# Side-chain substitutions in a minibinder against a bacterial dehydrogenase

The target is a bacterial dehydrogenase, or possibly one domain of it. The site considered here is mostly helical, with aromatic and aliphatic side chains alongside charged residues and polar loops.

Target sequence: MNNEYRLYIYAFLSRVMSNIPDRRFIHDLKNNESLLEIIGEETYQWVKESDEDALYEALNIDYSSMYILNTQPVESFVLDAKNETLVGLQNPVMAFYFTHGFEVNMDQTDIMAPDHLGIEFAFMQTLIYRNELKPQLEFLDQHLFPWVVPYMMGMKSMAETPFYRDMCDFIIEFLSADYEYLSAGNANG

Starting minibinder, 63 residues: SATFIFDLPDGDDDDSFDDAQAFASFFKSSVENQKHVKDPPRVRSKVERVGGVIRVTLTAEPQ

The two are predicted to dock like this:
Amino acid sequence: MNNEYRLYIYAFLSRVMSNIPDRRFIHDLKNNESLLEIIGEETYQWVKESDEDALYEALNIDYSSMYILNTQPVESFVLDAKNETLVGLQNPVMAFYFTHGFEVNMDQTDIMAPDHLGIEFAFMQTLIYRNELKPQLEFLDQHLFPWVVPYMMGMKSMAETPFYRDMCDFIIEFLSADYEYLSAGNANG
Amino acid sequence: SATFIFDLPDGDDDDSFDDAQAFASFFKSSVENQKHVKDPPRVRSKVERVGGVIRVTLTAEPQ
């Protein structure tokens, strides 16, 4: 674990969680054998053995079922299903973003987006890119690790593709390793 | 701006070099196409054989 690897993985996780898979993503994934090995053996074999049209259909159905239709990977929704709408800086995640000069693209219907997991991963990526060590541990400890680990444990059983099933395990394992890395003060920055 | 250096295994063949290029391209695409982030960084990459490794140099610049 080092900052370059962490940056790469948070960028990848942000892309995975933020987007229904398109054909460019699938093409890129299929050609990235090092990344497929990291994700898992079942995913590696499935992605390499399947054609892109089959992958496109299966991944789109699974993503839509898991992260659009049945749940939404939004911190406030996962932590409190009857969540009162917190606006602007009253949202703790938005307050954290504001303190660190992080801007979310507000051109979309973004009330559910600011504490969406894809954006929280992008924020970690930004803190790593800016070499801001203390906020990385604080954000991971307060706003990622507590809800994402149990959420992914639950979502694993819903996954119908090897990719999204292995991704659940990978996210749990990566966040656990990153917590240990940041807690030990080994982030060189 | 920020610069990141990855030293990847060199199989002394075209496949290992192509893998390093795919690695660099995937990182660049993942960072630059963040639609939910305002003004995501631009990433430039360089892939070269250096002293027994394939070195991927990634430079992220604010935009």

All structures and binding effects below come from computation, and none has been measured experimentally. Substitutions always refer to the binder, and each trial is compared with the current lead, the best design up to that point. Initially this is the starting design, which has no reliably modelled position on the target.

## Trial 1: F6→I/A22→L/F26→Y/H36→R

The combination F6→I/A22→L/F26→Y/H36→R is predicted to be damaging. It removes a ring from the binder's first strand, adds bulk and a hydroxyl to the helix, and puts a positive charge in the following loop. Neither version docks convincingly, so contacts cannot explain the loss.

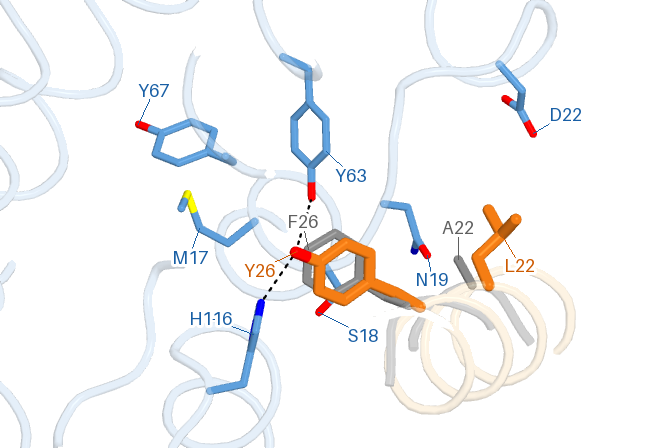
F26→Y/A22→L near target M17, S18, Y63 and Y67, with the old binder overlaid on the new pose, old side chains gray, new ones orange and target residues blue. Here and below, any dashes link polar atoms that lie close in one sampled model; the description keeps to bonds found in a majority of the models.

## Trial 2: I5→E/V31→R

Together, I5→E/V31→R are predicted to be damaging. Two branched hydrophobic residues, on the first strand and the helix, become charged. Charges are costly to bury, which could matter here, although the binder's placement is too uncertain to tell.

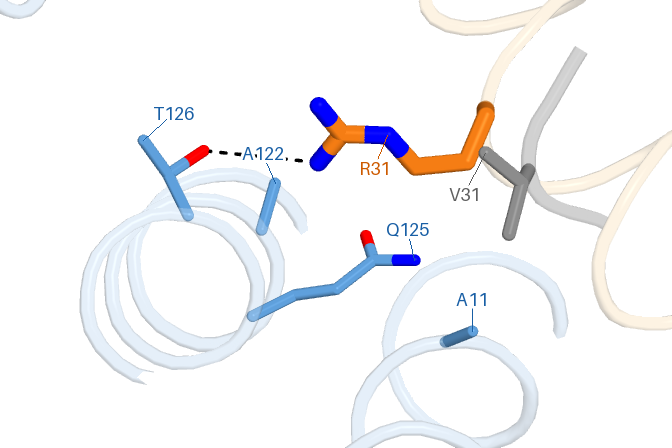
V31→R with target A11, A122, Q125 and T126.

## Trial 3: F23→V/A60→D

For F23→V/A60→D, the predicted effect is damaging. Valine offers less packing surface than phenylalanine and suits a helix less well, while aspartate is a poor fit for most strands. Either might contribute, but there is no dependable interface to inspect.

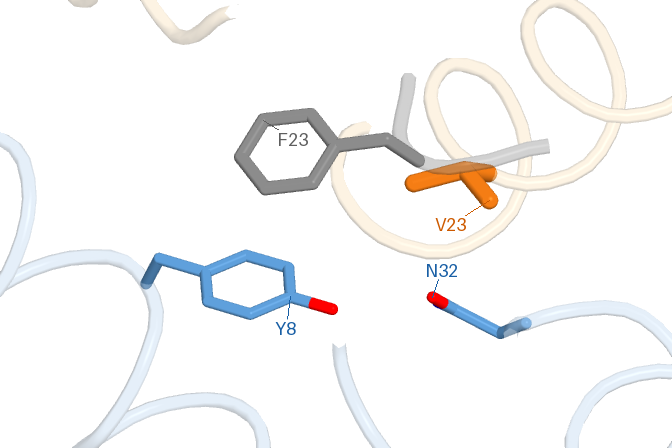
F23→V beside target Y8 and N32.

## Trial 4: F27→V/E61→F

The pair F27→V/E61→F is predicted to be damaging. The helix loses an aromatic ring, and the third strand gains one in place of an acid. With the docking unresolved, this only suggests that hydrophobic bulk is not interchangeable between positions.

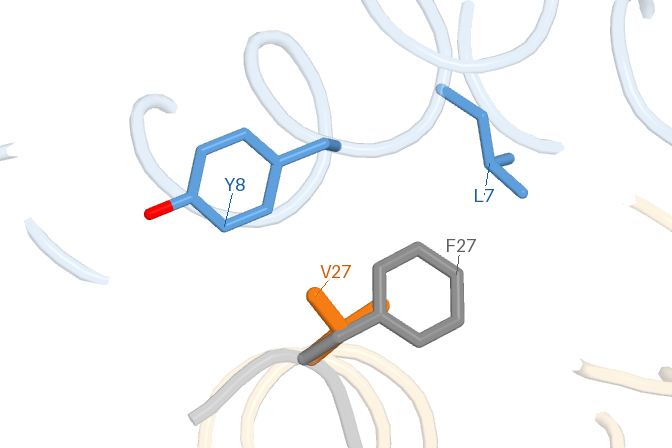
F27→V alongside target L7 and Y8.

## Trial 5: S30→Y/V37→L

Introducing S30→Y/V37→L is expected to be damaging. A small helix serine becomes a bulky aromatic, and a loop valine grows by one carbon. Crowding by the tyrosine is conceivable, but no trustworthy contacts separate the two effects.

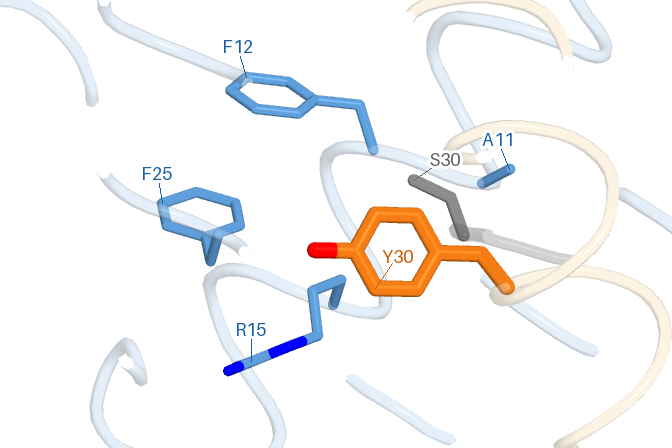
S30→Y with target A11, F12, R15 and F25.

## Trial 6: F4→N/F26→H/A60→I/E61→Q

Taken as a set, F4→N/F26→H/A60→I/E61→Q is predicted to be damaging. Phenylalanines on the first strand and helix turn polar, while the third strand gains bulk and loses a charge. Reduced hydrophobic packing is a possible cause, though the complex remains poorly defined.

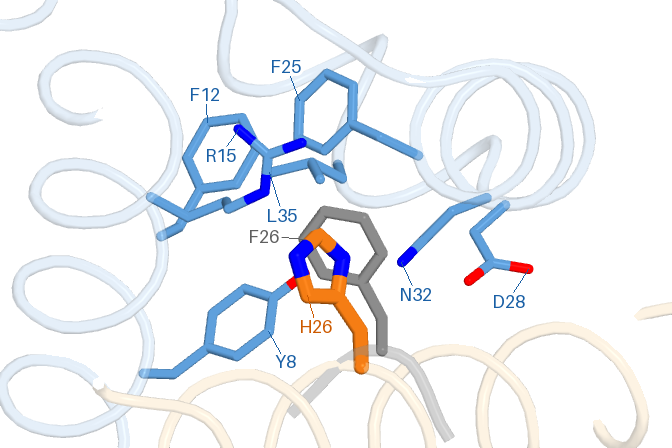
F26→H among target F12, R15, F25 and L35.

## Trial 7: F26→D/H36→F

With F26→D/H36→F, a damaging effect is predicted. Aspartate replaces a helix ring with a short, charged group that favors helices less. In the loop, phenylalanine keeps a ring but gives up histidine's side-chain hydrogen bonding. No reliable contacts show which matters more.

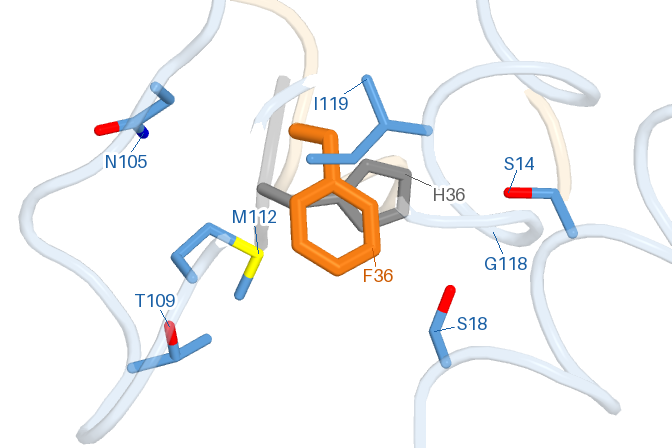
H36→F near target S14, S18, T109 and I119.

## Trial 8: F26→M/K35→L

The substitutions F26→M/K35→L are predicted to be damaging. Methionine keeps the helix position hydrophobic but lacks a flat, rigid face, and leucine removes a positive charge from the loop. These nonpolar replacements leave the binder without a settled site.

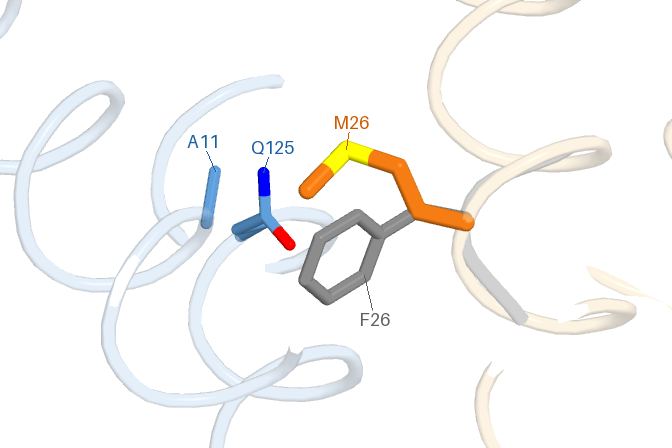
F26→M with target A11 and Q125, the old binder superimposed on the new pose.

## Trial 9: F23→Y/F27→E

Making F23→Y/F27→E is computed to be damaging. These positions lie about one turn apart, so a hydroxyl and a carboxylate arrive on the same helix face. That may spoil a hydrophobic patch, an inference from chemistry alone because the docking is uncertain.

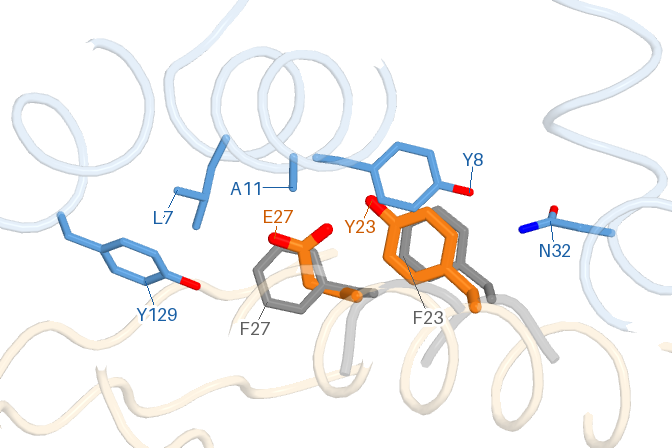
F23→Y/F27→E near target L7, Y8, N32 and Y129.

## Trial 10: S1→M/S30→A/K35→I/H36→F

In combination, S1→M/S30→A/K35→I/H36→F are predicted to be damaging. Each trades a side chain capable of hydrogen bonding for a nonpolar one, at the amino terminus, in the helix or in the following loop. The greasier surface yields no well-defined complex.

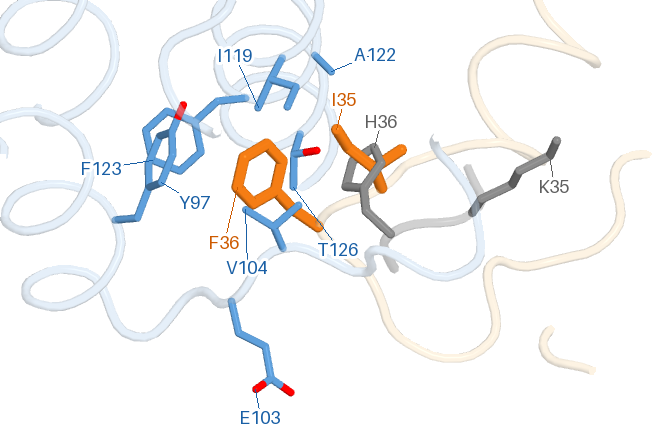
K35→I/H36→F near target Y97, V104, I119 and F123, with the old binder overlaid on the new pose.

## Trial 11: Q34→W/K38→L

The loop substitutions Q34→W/K38→L are predicted to be damaging. An amide and a positive charge give way to large hydrophobic groups, which generally need a matching pocket to pay off. The modelled placement is too doubtful to establish a cause.

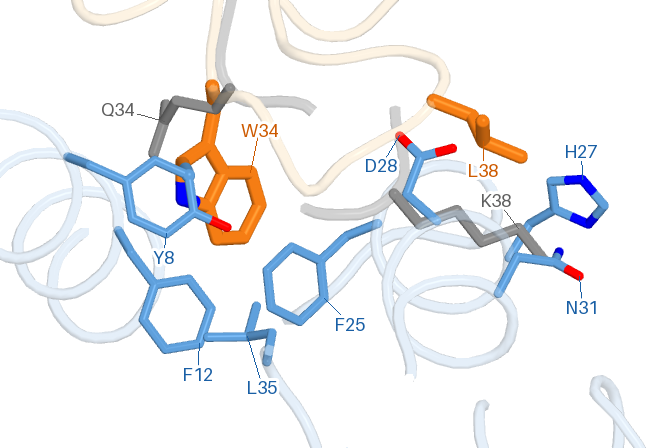
Q34→W/K38→L with target Y8, F12, F25 and L35, the old binder superimposed on the new pose.

## Trial 12: S1→Y/I5→R/F23→Y/P62→Y

For S1→Y/I5→R/F23→Y/P62→Y, the expected effect is damaging. Tyrosines appear near both ends and on the helix, the first strand gains a charge, and a proline's backbone restraint disappears. Without a credible binding geometry, none can be singled out.

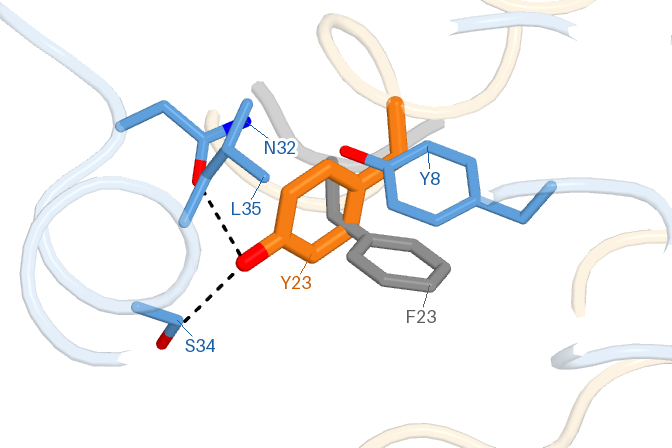
F23→Y beside target Y8, N32, S34 and L35.

## Trial 13: F6→K/S25→Q/S30→D/K35→S

The set F6→K/S25→Q/S30→D/K35→S is predicted to be damaging. A strand aromatic becomes positive, the helix gains an amide and an acid, and the loop loses a lysine. This redistributes charge considerably, but the unresolved interface offers no explanation.

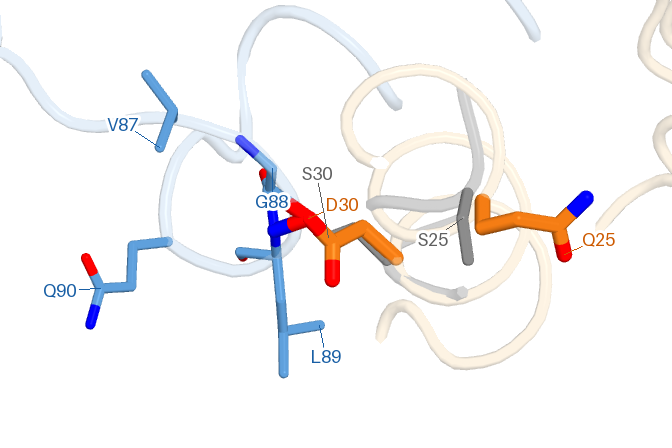
S25→Q/S30→D near target V87, G88, L89 and Q90, with the old binder overlaid on the new pose.

## Trial 14: Q34→S/H36→S/V37→N/P62→I

Applying Q34→S/H36→S/V37→N/P62→I is predicted to be damaging. The loop after the helix gets two shorter side chains and loses a hydrophobic one, while the tail loses its proline. The loop may have less reach and packing surface, though its partners cannot be assigned.

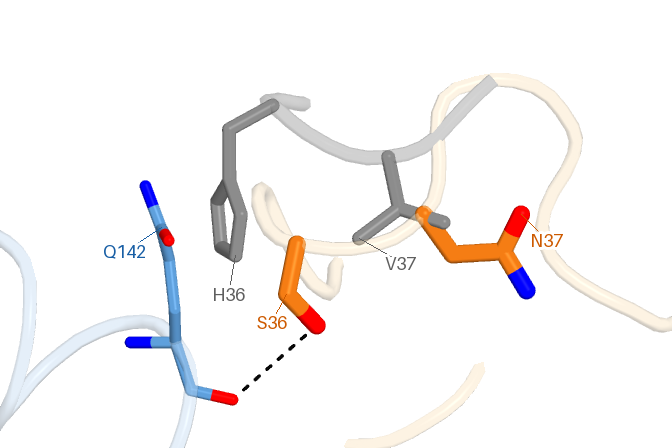
H36→S/V37→N with target Q142, the old binder superimposed on the new pose.

## Trial 15: S30→Y/V37→L/K38→R/A60→V

Combining S30→Y/V37→L/K38→R/A60→V is predicted to be damaging, so the starting design remains the current lead. This repeats the pair from trial 5, adding a charge-preserving loop change and a strand-friendly valine. The additions neither rescue that pair nor define an interface.

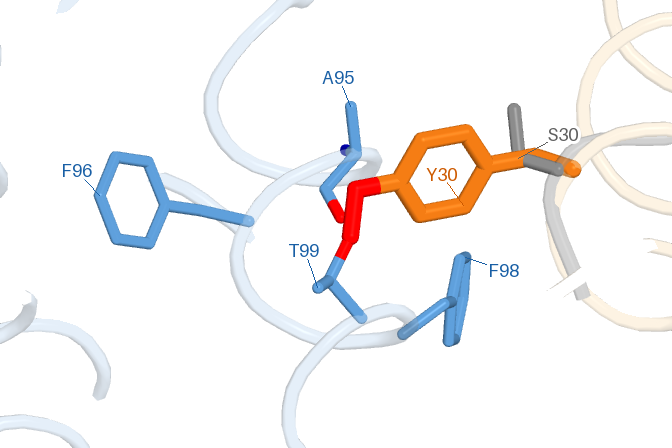
S30→Y near target A95, F96, F98 and T99, with the old binder overlaid on the new pose.

## Trial 16: A2→M/V37→L

The pair A2→M/V37→L is predicted to be strongly advantageous, and both substitutions enter the current lead. Where no contacts could previously be trusted, the binder now has a defined position. On its first strand, M2 lies against target N3, E4, I128 and Y129. Methionine's long, flexible side chain plausibly bridges these two stretches of the target in a way that alanine's methyl group cannot.

In the loop, binder L37 rests against target F102, and its backbone hydrogen-bonds to target N105. Leucine suits an aromatic neighbor, but it was also present in the unsuccessful trials 5 and 15. That points toward M2 without isolating it, since both trials included S30→Y, which could have masked a benefit.

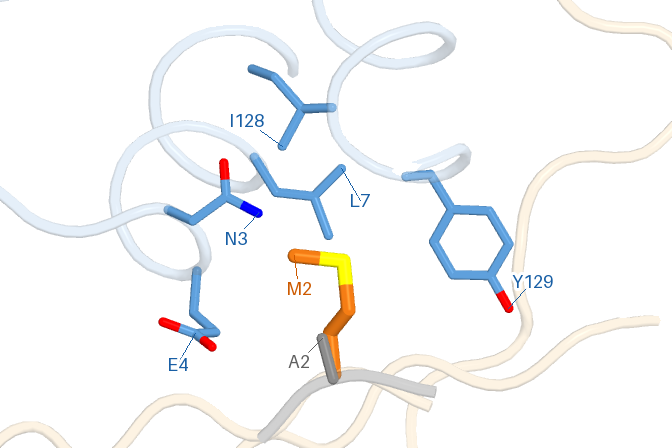
A2→M among target N3, E4, L7, I128 and Y129, the old binder superimposed on the new pose.

## Trial 17: F4→Y/D18→R/N33→E/L37→V

Together, F4→Y/D18→R/N33→E/L37→V are predicted to be advantageous, and this variant becomes the current lead. Binder Y4 preserves the phenylalanine's packing against target E4, Y5 and Y8 and also reaches target N2. On the helix, N33 had no consistent partner, whereas E33 forms a salt bridge with target R24. Neither aspartate nor arginine at binder position 18 makes a lasting target contact, so any effect there is presumably indirect.

Returning to V37 keeps the contact with target F102 but drops that position's backbone hydrogen bond to target N105, so leucine appears dispensable. Elsewhere, binder F6 meets target Y5, binder S29 hydrogen-bonds to target R15, and binder K35 settles against target Q108, while binder Q34 loses its packing with target Q125. The salt bridge and broader strand contacts are reasonable explanations for the gain, but no substitution is tested alone.

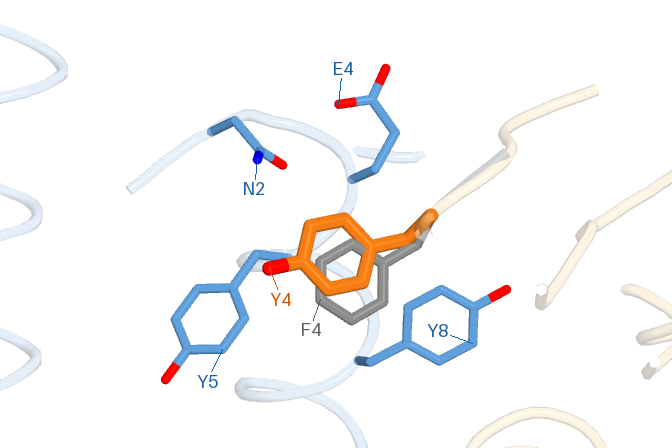
F4→Y with target N2, E4, Y5 and Y8.

## Trial 18: F6→L/D19→E/S29→D/S30→V

The set F6→L/D19→E/S29→D/S30→V is predicted to be tolerated, with essentially no net change, and is not carried forward. Binder L6 loses the contact that phenylalanine made with target Y5. Binder D19 had hydrogen bonds to the backbone of target E33 and S34 and to the S34 side chain. The longer E19 loses these and, while still touching target E33, brings two negative charges close together.

Both binder serines give up hydrogen bonds to target R15. In exchange, D29 forms a salt bridge with target R24, and V30 extends the packing at target A11 to include F12. Binder E33 gains a salt bridge with target R15, and binder Q34 regains packing with target Q125. However, binder M2 slips away from target N3 and Y129, as does binder Y4 from target N2. The gains and losses plausibly cancel.

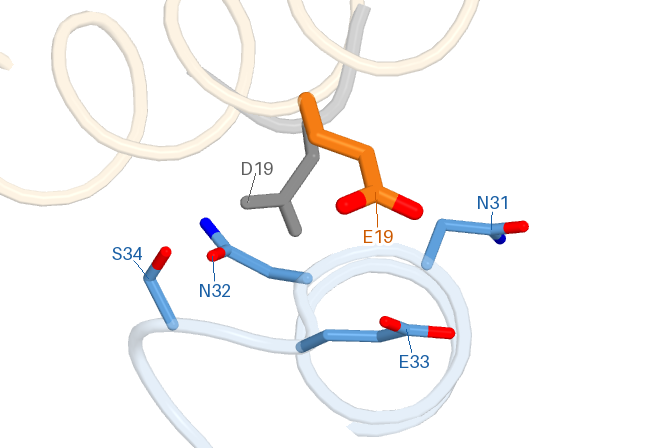
D19→E beside target N31, N32, E33 and S34.

## The resulting design

The best design overall comes from trial 17 and differs from the start by A2→M/F4→Y/D18→R/N33→E. Its predicted binding is far better, and its interface is modelled with confidence.

Final sequence: SMTYIFDLPDGDDDDSFRDAQAFASFFKSSVEEQKHVKDPPRVRSKVERVGGVIRVTLTAEPQ

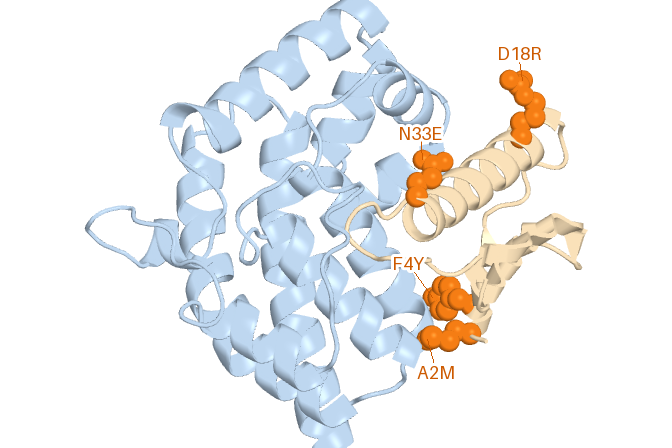
The whole final complex, with the target pale blue, the binder pale orange and side chains that differ from the start as orange spheres.

## What this target wants from a binder

The predictions favor a first strand with a long hydrophobic side chain at position 2, reaching target L7, I128 and Y129, and an aromatic at position 4 against target Y5 and Y8.

On the binder helix, they favor an aromatic face of F23, F26 and F27, which together cover target Y8, F12, F25, L35 and I38. Polar residues border this patch: a short acid at binder position 19 for the backbone of target E33 and S34, small hydrogen-bonding residues at 29 and 30 for target R15, and an acid at 33 for target R24. Aspartate at 29 and valine at 30 are tolerated in the one combination tried.

In the following loop, the favored design stays largely polar. Binder Q34 hydrogen-bonds to target S14 and Q125, and binder H36 to target S18 and T109. Binder K35 and K38 pair with target D110 and E103, respectively, while valine or leucine at 37 covers target F102.

The predictions argue against replacing the three helix phenylalanines, putting tyrosine or aspartate at binder position 30, or making the loop's polar residues hydrophobic. Those changes were tried only in combinations, on a binder with no settled position, so they are cautions rather than rules for individual residues.